# Editing a nanobody against a molybdopterin synthase sulfur carrier subunit

Target, a molybdopterin synthase sulfur carrier subunit from the Terrabacteria group: MASIRIPNVLRHHTEGARSVTVSASTVGEALEALFKQHPSLRDSLIPKSGDIFEAVNLFLNDTDIGSADRLDTQVSEGDSITILPAMAGG

Starting nanobody: QVQLQESGGGLVQPGGSLRLSCAASGSNFSDYDLGWYRQPPGKQREWVATIWDDGGTYYADSVKGRFAISRDNAKNTVYLQMNDLKPEDTAVYYCNAFGRYDHSWGQGTQVTVSS

Predicted complex (target, then binder):
Amino acid sequence: MASIRIPNVLRHHTEGARSVTVSASTVGEALEALFKQHPSLRDSLIPKSGDIFEAVNLFLNDTDIGSADRLDTQVSEGDSITILPAMAGG
Amino acid sequence: QVQLQESGGGLVQPGGSLRLSCAASGSNFSDYDLGWYRQPPGKQREWVATIWDDGGTYYADSVKGRFAISRDNAKNTVYLQMNDLKPEDTAVYYCNAFGRYDHSWGQGTQVTVSS
Repeated sequence: MASIRIPNVLRHHTEGARSVTVSASTVGEALEALFKQHPSLRDSLIPKSGDIFEAVNLFLNDTDIGSADRLDTQVSEGDSITILPAMAGG
Repeated sequence: QVQLQESGGGLVQPGGSLRLSCAASGSNFSDYDLGWYRQPPGKQREWVATIWDDGGTYYADSVKGRFAISRDNAKNTVYLQMNDLKPEDTAVYYCNAFGRYDHSWGQGTQVTVSS
């Protein structure tokens, strides 16, 4: 099981939960599992282009994955995925 | 809604240090995730660092090991300690705050790293 940490600005989609636990082998699978549990997050996180990295920064543990393997990044038991909103110009 | 004001910018030589401060007014500062972004000349605004309401910190690769974000909830203030500054760190630095129902930006403070 891995955890997905939810930024404060999105916690109204998770009923206030700071994290959501999922079973997944990749970051992409983890996000799909998250969206299955909390469907309204999909509309908030996935831009019209379909590229989530336009809307957020993603970390696996302490590593920014956006410039590396992105959604194919492997996830192990006990890993933590952190969603940080990418805000430009308020 | 929280209002934010940055300070501490200035001119510094390469290798030097600065500490930026961002004072917040409003209630419930401790409930906000706080961050620093920067806009280099002629470039888009880019993320620098974030500190969550529980104290967890995250950094862009370009600043990891050189910059440190911290918060003082008693003073309603978030800080960015910038060490080993380089010319590419030249930018307007903005703080922001993400709450459950709102987010806010500061006005920005200029940091210039030049010999």

On the target, the site ran across a strand surface carrying Arg5, Phe59, Thr82, Leu84 and Pro85. It extended to Pro7, Asn8 and Arg11 at one side and Met87 in the tail. All structures and effects described here came from modelling, and none was checked in an experiment.

Numbering runs sequentially along each chain, without an antibody scheme. Residues belong to the binder unless marked as the target's.

## The CDR loops and the target's N-terminal region

The first mutant had alanine in place of Tyr32, phenylalanine in place of Asp33 and histidine in place of Gly99. Asp33 had hydrogen-bonded to the backbone of target Asn8, which the other two only grazed. Predicted affinity fell, and the model found no reliable pose. Phenylalanine cannot make that bond, though any of the edits could have been responsible.

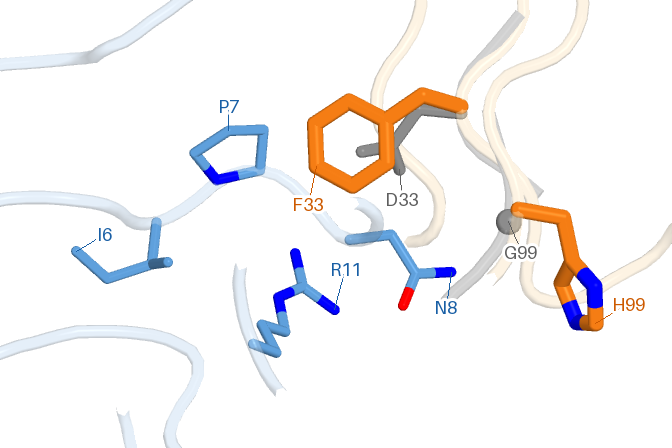
Phe33 and His99 laid onto the earlier pose near target Pro7, Asn8 and Arg11, with old side chains gray, new ones orange and target residues blue. Here and below, any dashes link polar atoms that lie close in one sampled model; the discussion ignores those that don't recur across predictions.

Next came serine in place of Asp53, lysine in place of Asp54 and isoleucine in place of Tyr58. Asp53 had formed salt bridges with target Arg11 and Arg18, and Asp54 with target Arg5 and Arg18. Tyr58 had hydrogen-bonded to target Arg5 and lain against target Phe59, Thr82 and Leu84. The result was a predicted loss, with no dependable pose. Putting a positive charge among arginines while removing a ring may have been too disruptive.

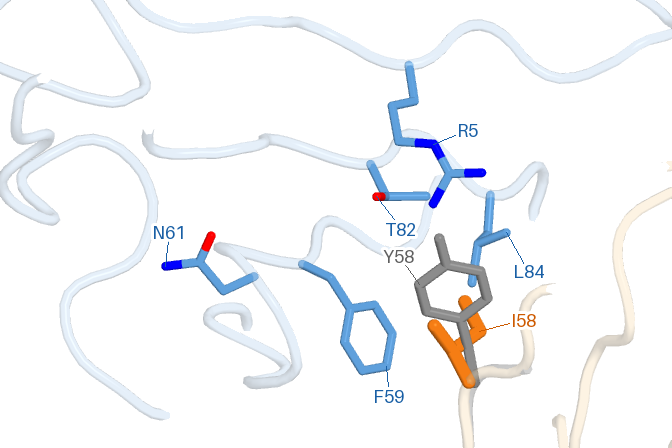
Ile58 laid onto the earlier pose near target Arg5, Phe59, Thr82 and Leu84.

Glutamate in place of the salt-bridging Asp53 was paired with lysine in place of Tyr58, the ring on the strand surface. Predicted affinity dropped, and placement became uncertain. Glutamate kept the charge, so its extra length or the missing ring were plausible causes.

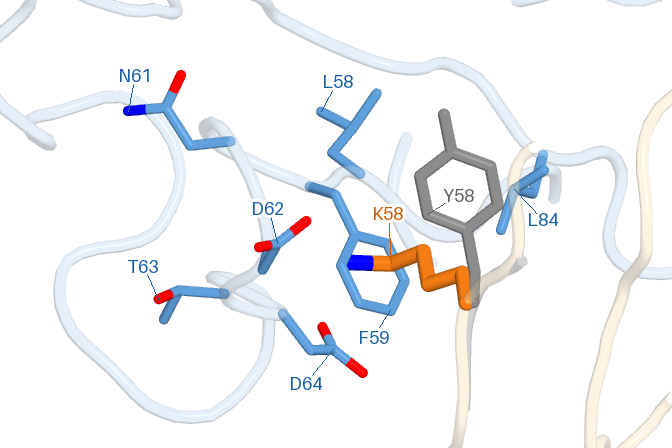
Lys58 laid onto the earlier pose near target Phe59, Asp62 and Leu84.

Another mutant carried threonine in place of the peripheral Tyr32 and histidine in place of Trp52, which had covered target Arg5, Ile6, Pro7, Thr82 and Leu84. It gave a predicted loss and no trustworthy complex. Histidine is probably too polar for that largely hydrophobic patch.

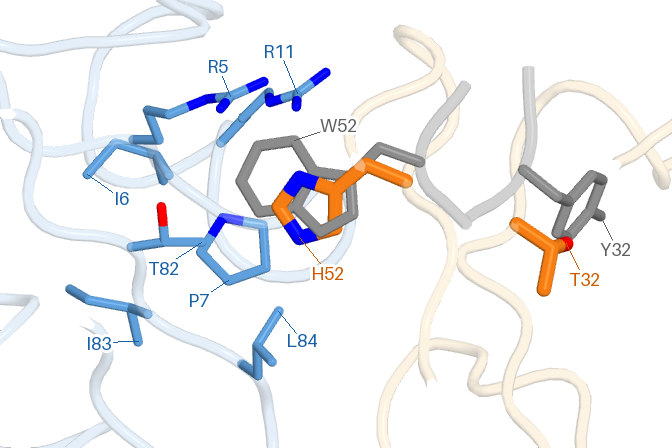
His52 and Thr32, with target Arg5, Pro7, Thr82 and Leu84.

Glycine in place of Tyr32 came with serine in place of Tyr59. These tyrosines had only brushed target Asn8 and Phe59, respectively. Predicted affinity fell, without a settled pose. Such faint contacts do not explain this, but the rings may have supported the binder's own loops.

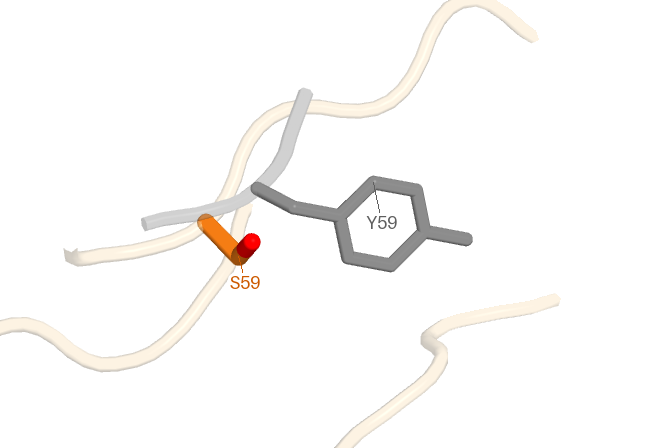
Ser59, with no target residue near enough to be drawn.

Leucine in place of Asp54 and arginine in place of Tyr58 changed both residues that had bonded to target Arg5. Predicted affinity was about unchanged, and the start remained the running best. Leu54 rested on target Arg18. Arg58 kept contact with target Phe59 and Leu84, hydrogen-bonded to target Thr82 and the Asn61 backbone, and formed a salt bridge with target Asp62. Arg100 also gained a backbone hydrogen bond to target Asn8. The new bonds may have offset the lost ones.

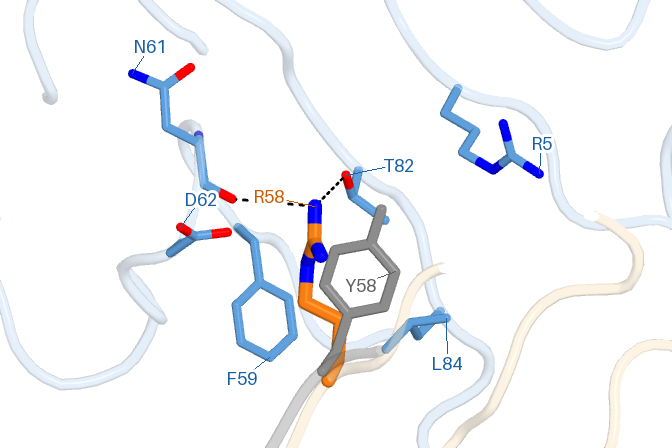
Arg58, with target Phe59, Asn61, Asp62, Thr82 and Leu84.

The next edits were glutamate in place of Asp31, whose backbone had bonded to target Asn8, and tyrosine in place of Gly99, which lay near target Asn8 and Val9. A predicted loss followed, with no credible pose. A ring replacing glycine could have crowded or reshaped CDR3.

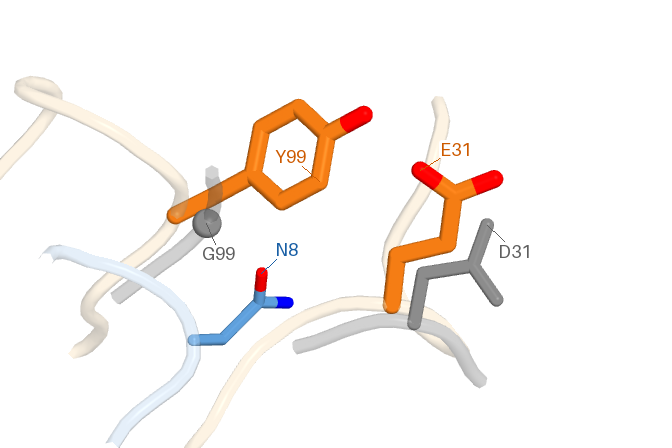
Tyr99 and Glu31 near target Asn8.

Glycine in place of Asp53, glutamine in place of Tyr59 and arginine in place of Gly99 altered one salt-bridging position and two marginal ones. Predicted affinity fell, and the binder could not be placed reliably. Every mutant that enlarged Gly99 behaved this way, suggesting little room there, although that edit never came alone.

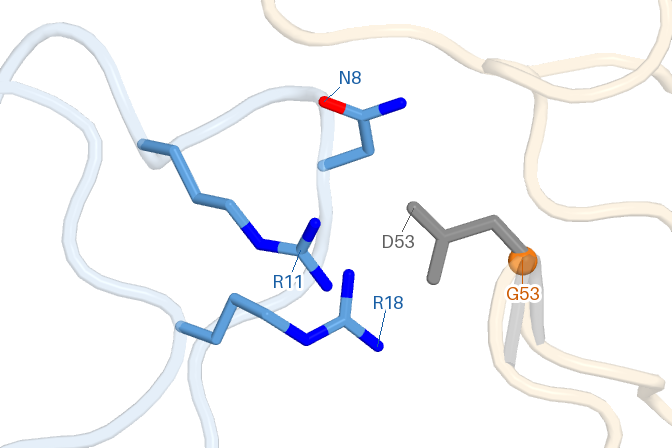
Gly53 laid onto the earlier pose near target Asn8, Arg11 and Arg18.

Threonine then went in place of both Asp31, beside target Asn8, and Asp54, the partner of target Arg5 and Arg18. This brought a predicted loss and an unresolved pose, perhaps because nothing made up for the lost salt bridges.

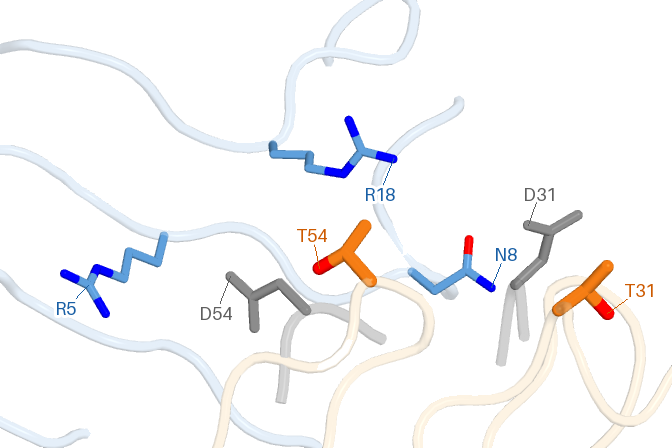
Thr54 and Thr31, with target Arg5, Asn8 and Arg18.

Serine in place of Asp54 and lysine in place of Tyr58 revisited the pair that had held target Arg5. Predicted affinity declined, with no convincing pose. Unlike the leucine and arginine pair, these offered less hydrophobic surface and fewer hydrogen-bond donors, which may account for the difference.

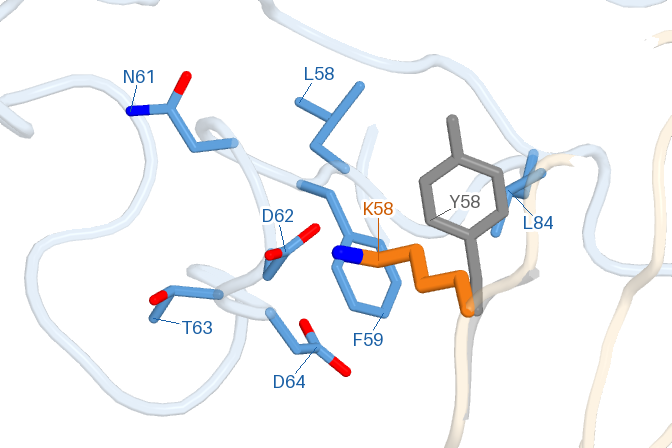
Lys58 laid onto the earlier pose near target Phe59, Asn61, Asp62 and Leu84.

## The strand surface and the target's tail

One mutant combined phenylalanine in place of Trp52, leucine in place of Phe98 and methionine in place of Arg100. Trp52 had spanned the patch from target Arg5 to Leu84, Phe98 had touched target Val9, Pro85 and Met87, and Arg100 had skimmed the region around target Arg11. Predicted affinity rose sharply, and this became the running best.

Phe52 kept the tryptophan's contacts except target Ile6, Leu98 sat on target Pro85, and Met100 made no lasting contact. Tyr101 took over from Tyr37 in hydrogen-bonding to the backbone of target Pro85, while Tyr37 and Arg45 settled against target Met87. Asp54 lost its salt bridge with target Arg18. Smaller side chains may have let the tail seat better, but no single edit could be credited.

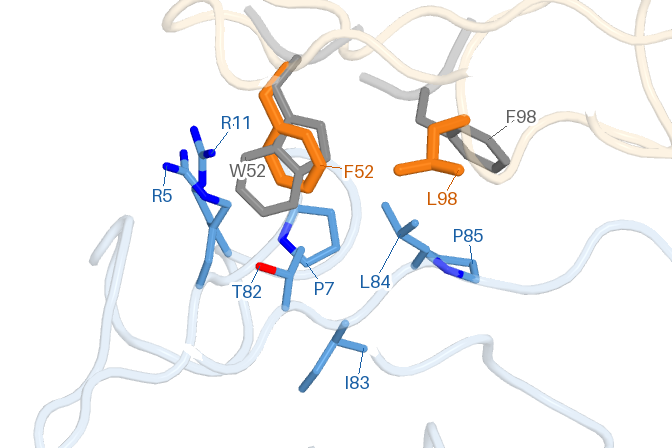
Phe52 and Leu98, with target Arg5, Pro7, Leu84 and Pro85.

Methionine in place of Leu34, which had no steady target contact, accompanied glutamate in place of Leu98, which had rested on target Pro85. The outcome was a predicted loss. Glu98 hardly reached the proline, Tyr101 let go of the target's Pro85 backbone and Ala86, and Arg45 left target Met87. A charge probably suited this nonpolar spot poorly.

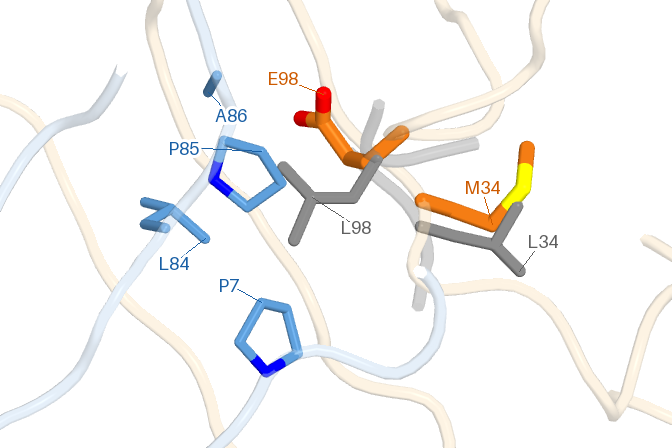
Glu98 and Met34, with target Pro7, Leu84, Pro85 and Ala86.

Isoleucine in place of Asp54, still paired with target Arg5, was tried with phenylalanine in place of Tyr59, which had grazed target Phe59. Predicted affinity fell. Ile54 leaned on target Arg18, and the new ring stayed marginal. Met100 gained contact with target Asn8 and Arg11, but Asp61 neared the like-charged target Asp64. Phe52, Leu98 and Arg45 lost contact with target Arg5, Pro85 and Met87, respectively, suggesting that the binder had shifted.

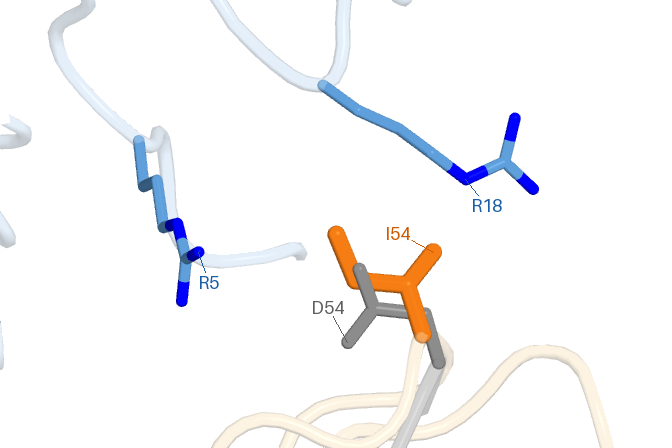
Ile54, with target Arg5 and Arg18.

Phenylalanine in place of Leu98, on target Pro85, came with methionine in place of Tyr101, which had bonded to that proline's backbone and covered target Ala86 and Met87. This gave a predicted loss. Phe98 recovered its original contacts, but Met101 made no steady ones. Losing the tyrosine's hold on the tail was a likely contributor.

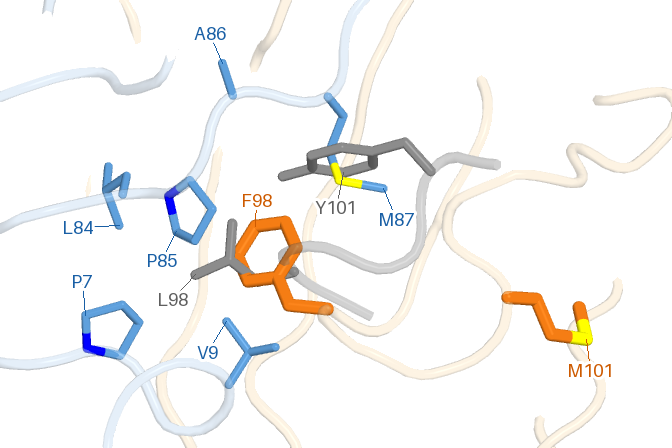
Phe98 and Met101, with target Val9, Pro85, Ala86 and Met87.

## CDR2 and CDR3 around the rim

Valine in place of Gly56 and lysine in place of His103 changed positions that had no steady target contact in the running best. A predicted gain made this the new running best. Val56 pressed against target Arg5, Asp54 regained its salt bridge with target Arg18, and Lys103 stayed clear of the target. The contacts pointed to valine, though the edits were not separated.

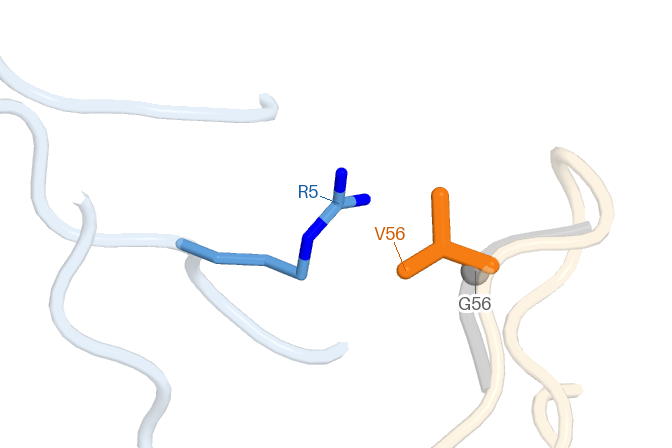
Val56 beside target Arg5.

The next mutant had leucine in place of Asp33, tryptophan in place of Tyr101 and histidine in place of Asp102. Asp33 and Tyr101 had bonded to the target's backbone at Asn8 and Pro85, while Asp102 had no stable contact. Predicted affinity fell steeply, and no reliable pose remained. Removing both backbone anchors together was a plausible cause.

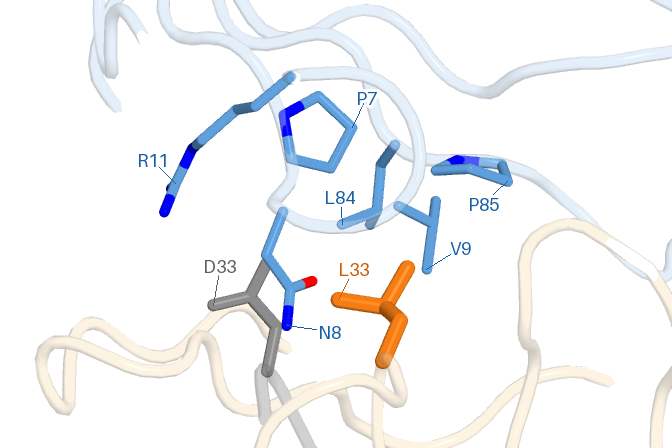
Leu33, with target Pro7, Asn8, Val9 and Arg11.

Methionine in place of the noncontacting Leu34 returned, with leucine in place of Phe52 and phenylalanine in place of Tyr58. Both rings had lain on target Thr82 and Leu84, with Tyr58 now hydrogen-bonding to that threonine. Predicted affinity held about level, so the running best stayed. Leu52 made only faint contacts, while Phe58 kept the tyrosine's packing without its bond. Leu98 reached target Pro7, but Trp47 left target Leu84 and Asp54 lost target Arg5. Gains and losses may have cancelled.

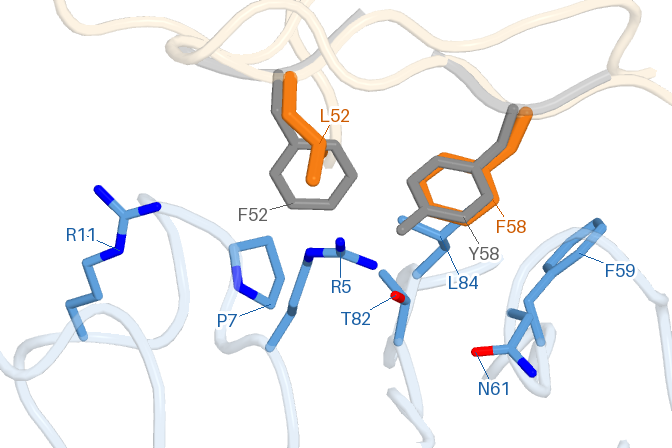
Phe58 and Leu52, with target Arg5, Pro7, Phe59, Thr82 and Leu84.

Tryptophan in place of Asp53, the partner of target Arg11 and Arg18, joined phenylalanine in place of Tyr58 on the strand surface. The result was a predicted loss. Phe58 packed as before, and Leu98 again reached target Pro7. Trp53 lay against target Arg18, which lost its salt bridge with Asp54, so bulk at this edge may have been costly.

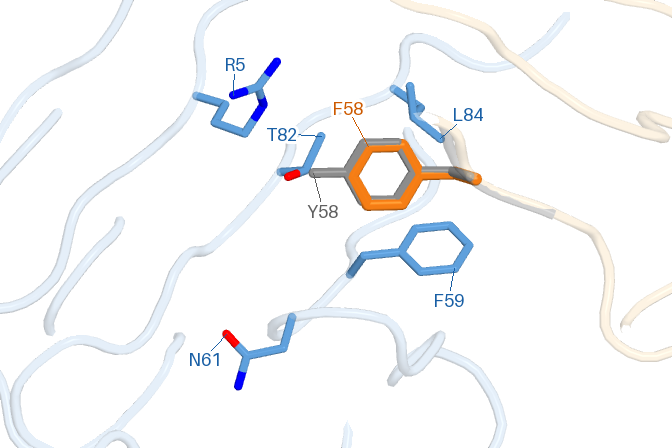
Phe58 from the Trp53 mutant, with target Phe59, Thr82 and Leu84.

Glycine in place of Asp53 was also combined with phenylalanine in place of Tyr58, removing the same salt bridges and hydroxyl. Predicted affinity rose, making this the running best. Gly53 had no steady contact, Phe58 kept its packing, and Leu98 touched target Pro7. Asp54 again lost target Arg18, and Asp61 approached target Asp64.

Only position 53 differed from the previous mutant, so glycine was favored over tryptophan here, perhaps by easing the CDR2 turn. The contacts do not explain the gain well. Glycine's earlier loss had come with other edits and in a different background.

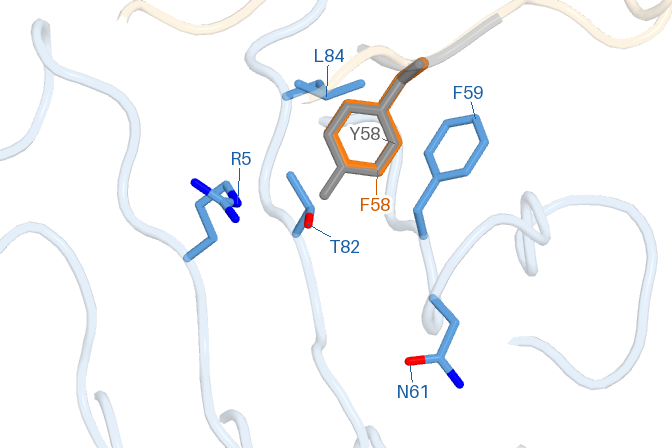
Phe58 from the Gly53 mutant, with target Phe59, Thr82 and Leu84.

## What the target wants from a binder

The best design overall carried Phe52, Gly53, Val56, Phe58, Leu98, Met100 and Lys103. It had a confidently modelled interface and a large predicted gain over the start.

Final nanobody: QVQLQESGGGLVQPGGSLRLSCAASGSNFSDYDLGWYRQPPGKQREWVATIFGDGVTFYADSVKGRFAISRDNAKNTVYLQMNDLKPEDTAVYYCNALGMYDKSWGQGTQVTVSS

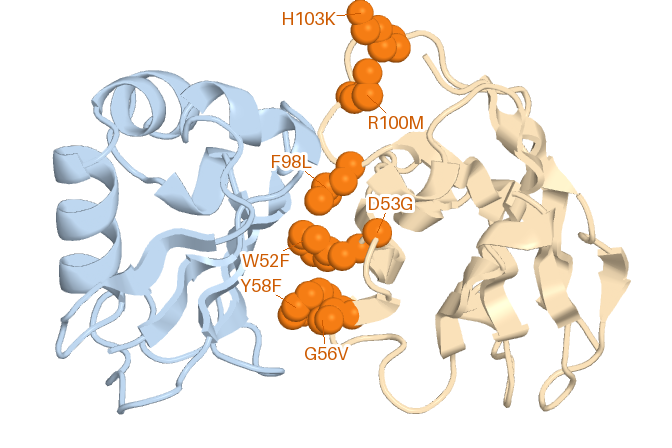
The final complex, with the target pale blue, the binder pale orange and side chains that differ from the start as orange spheres.

The predictions favored hydrophobic cover over target Pro7, Phe59, Leu84 and Pro85, supplied by rings at 52 and 58, leucine at 98, and Trp47 and Thr50. Tyr37, Arg45 and Trp105 surrounded target Met87. Polar anchors came from Asp33 and Tyr101, bonded to the target's backbone, and from Asp54, which held target Arg5 alongside Val56. The salt bridges at 53 appeared dispensable.

The predictions argued against charge at 98, lysine at 58, histidine at 52, bulk at 53 or 99, shrinking Tyr32, and replacing Asp33 or Tyr101. All these edits came in combinations, so the advice for any one position is an inference.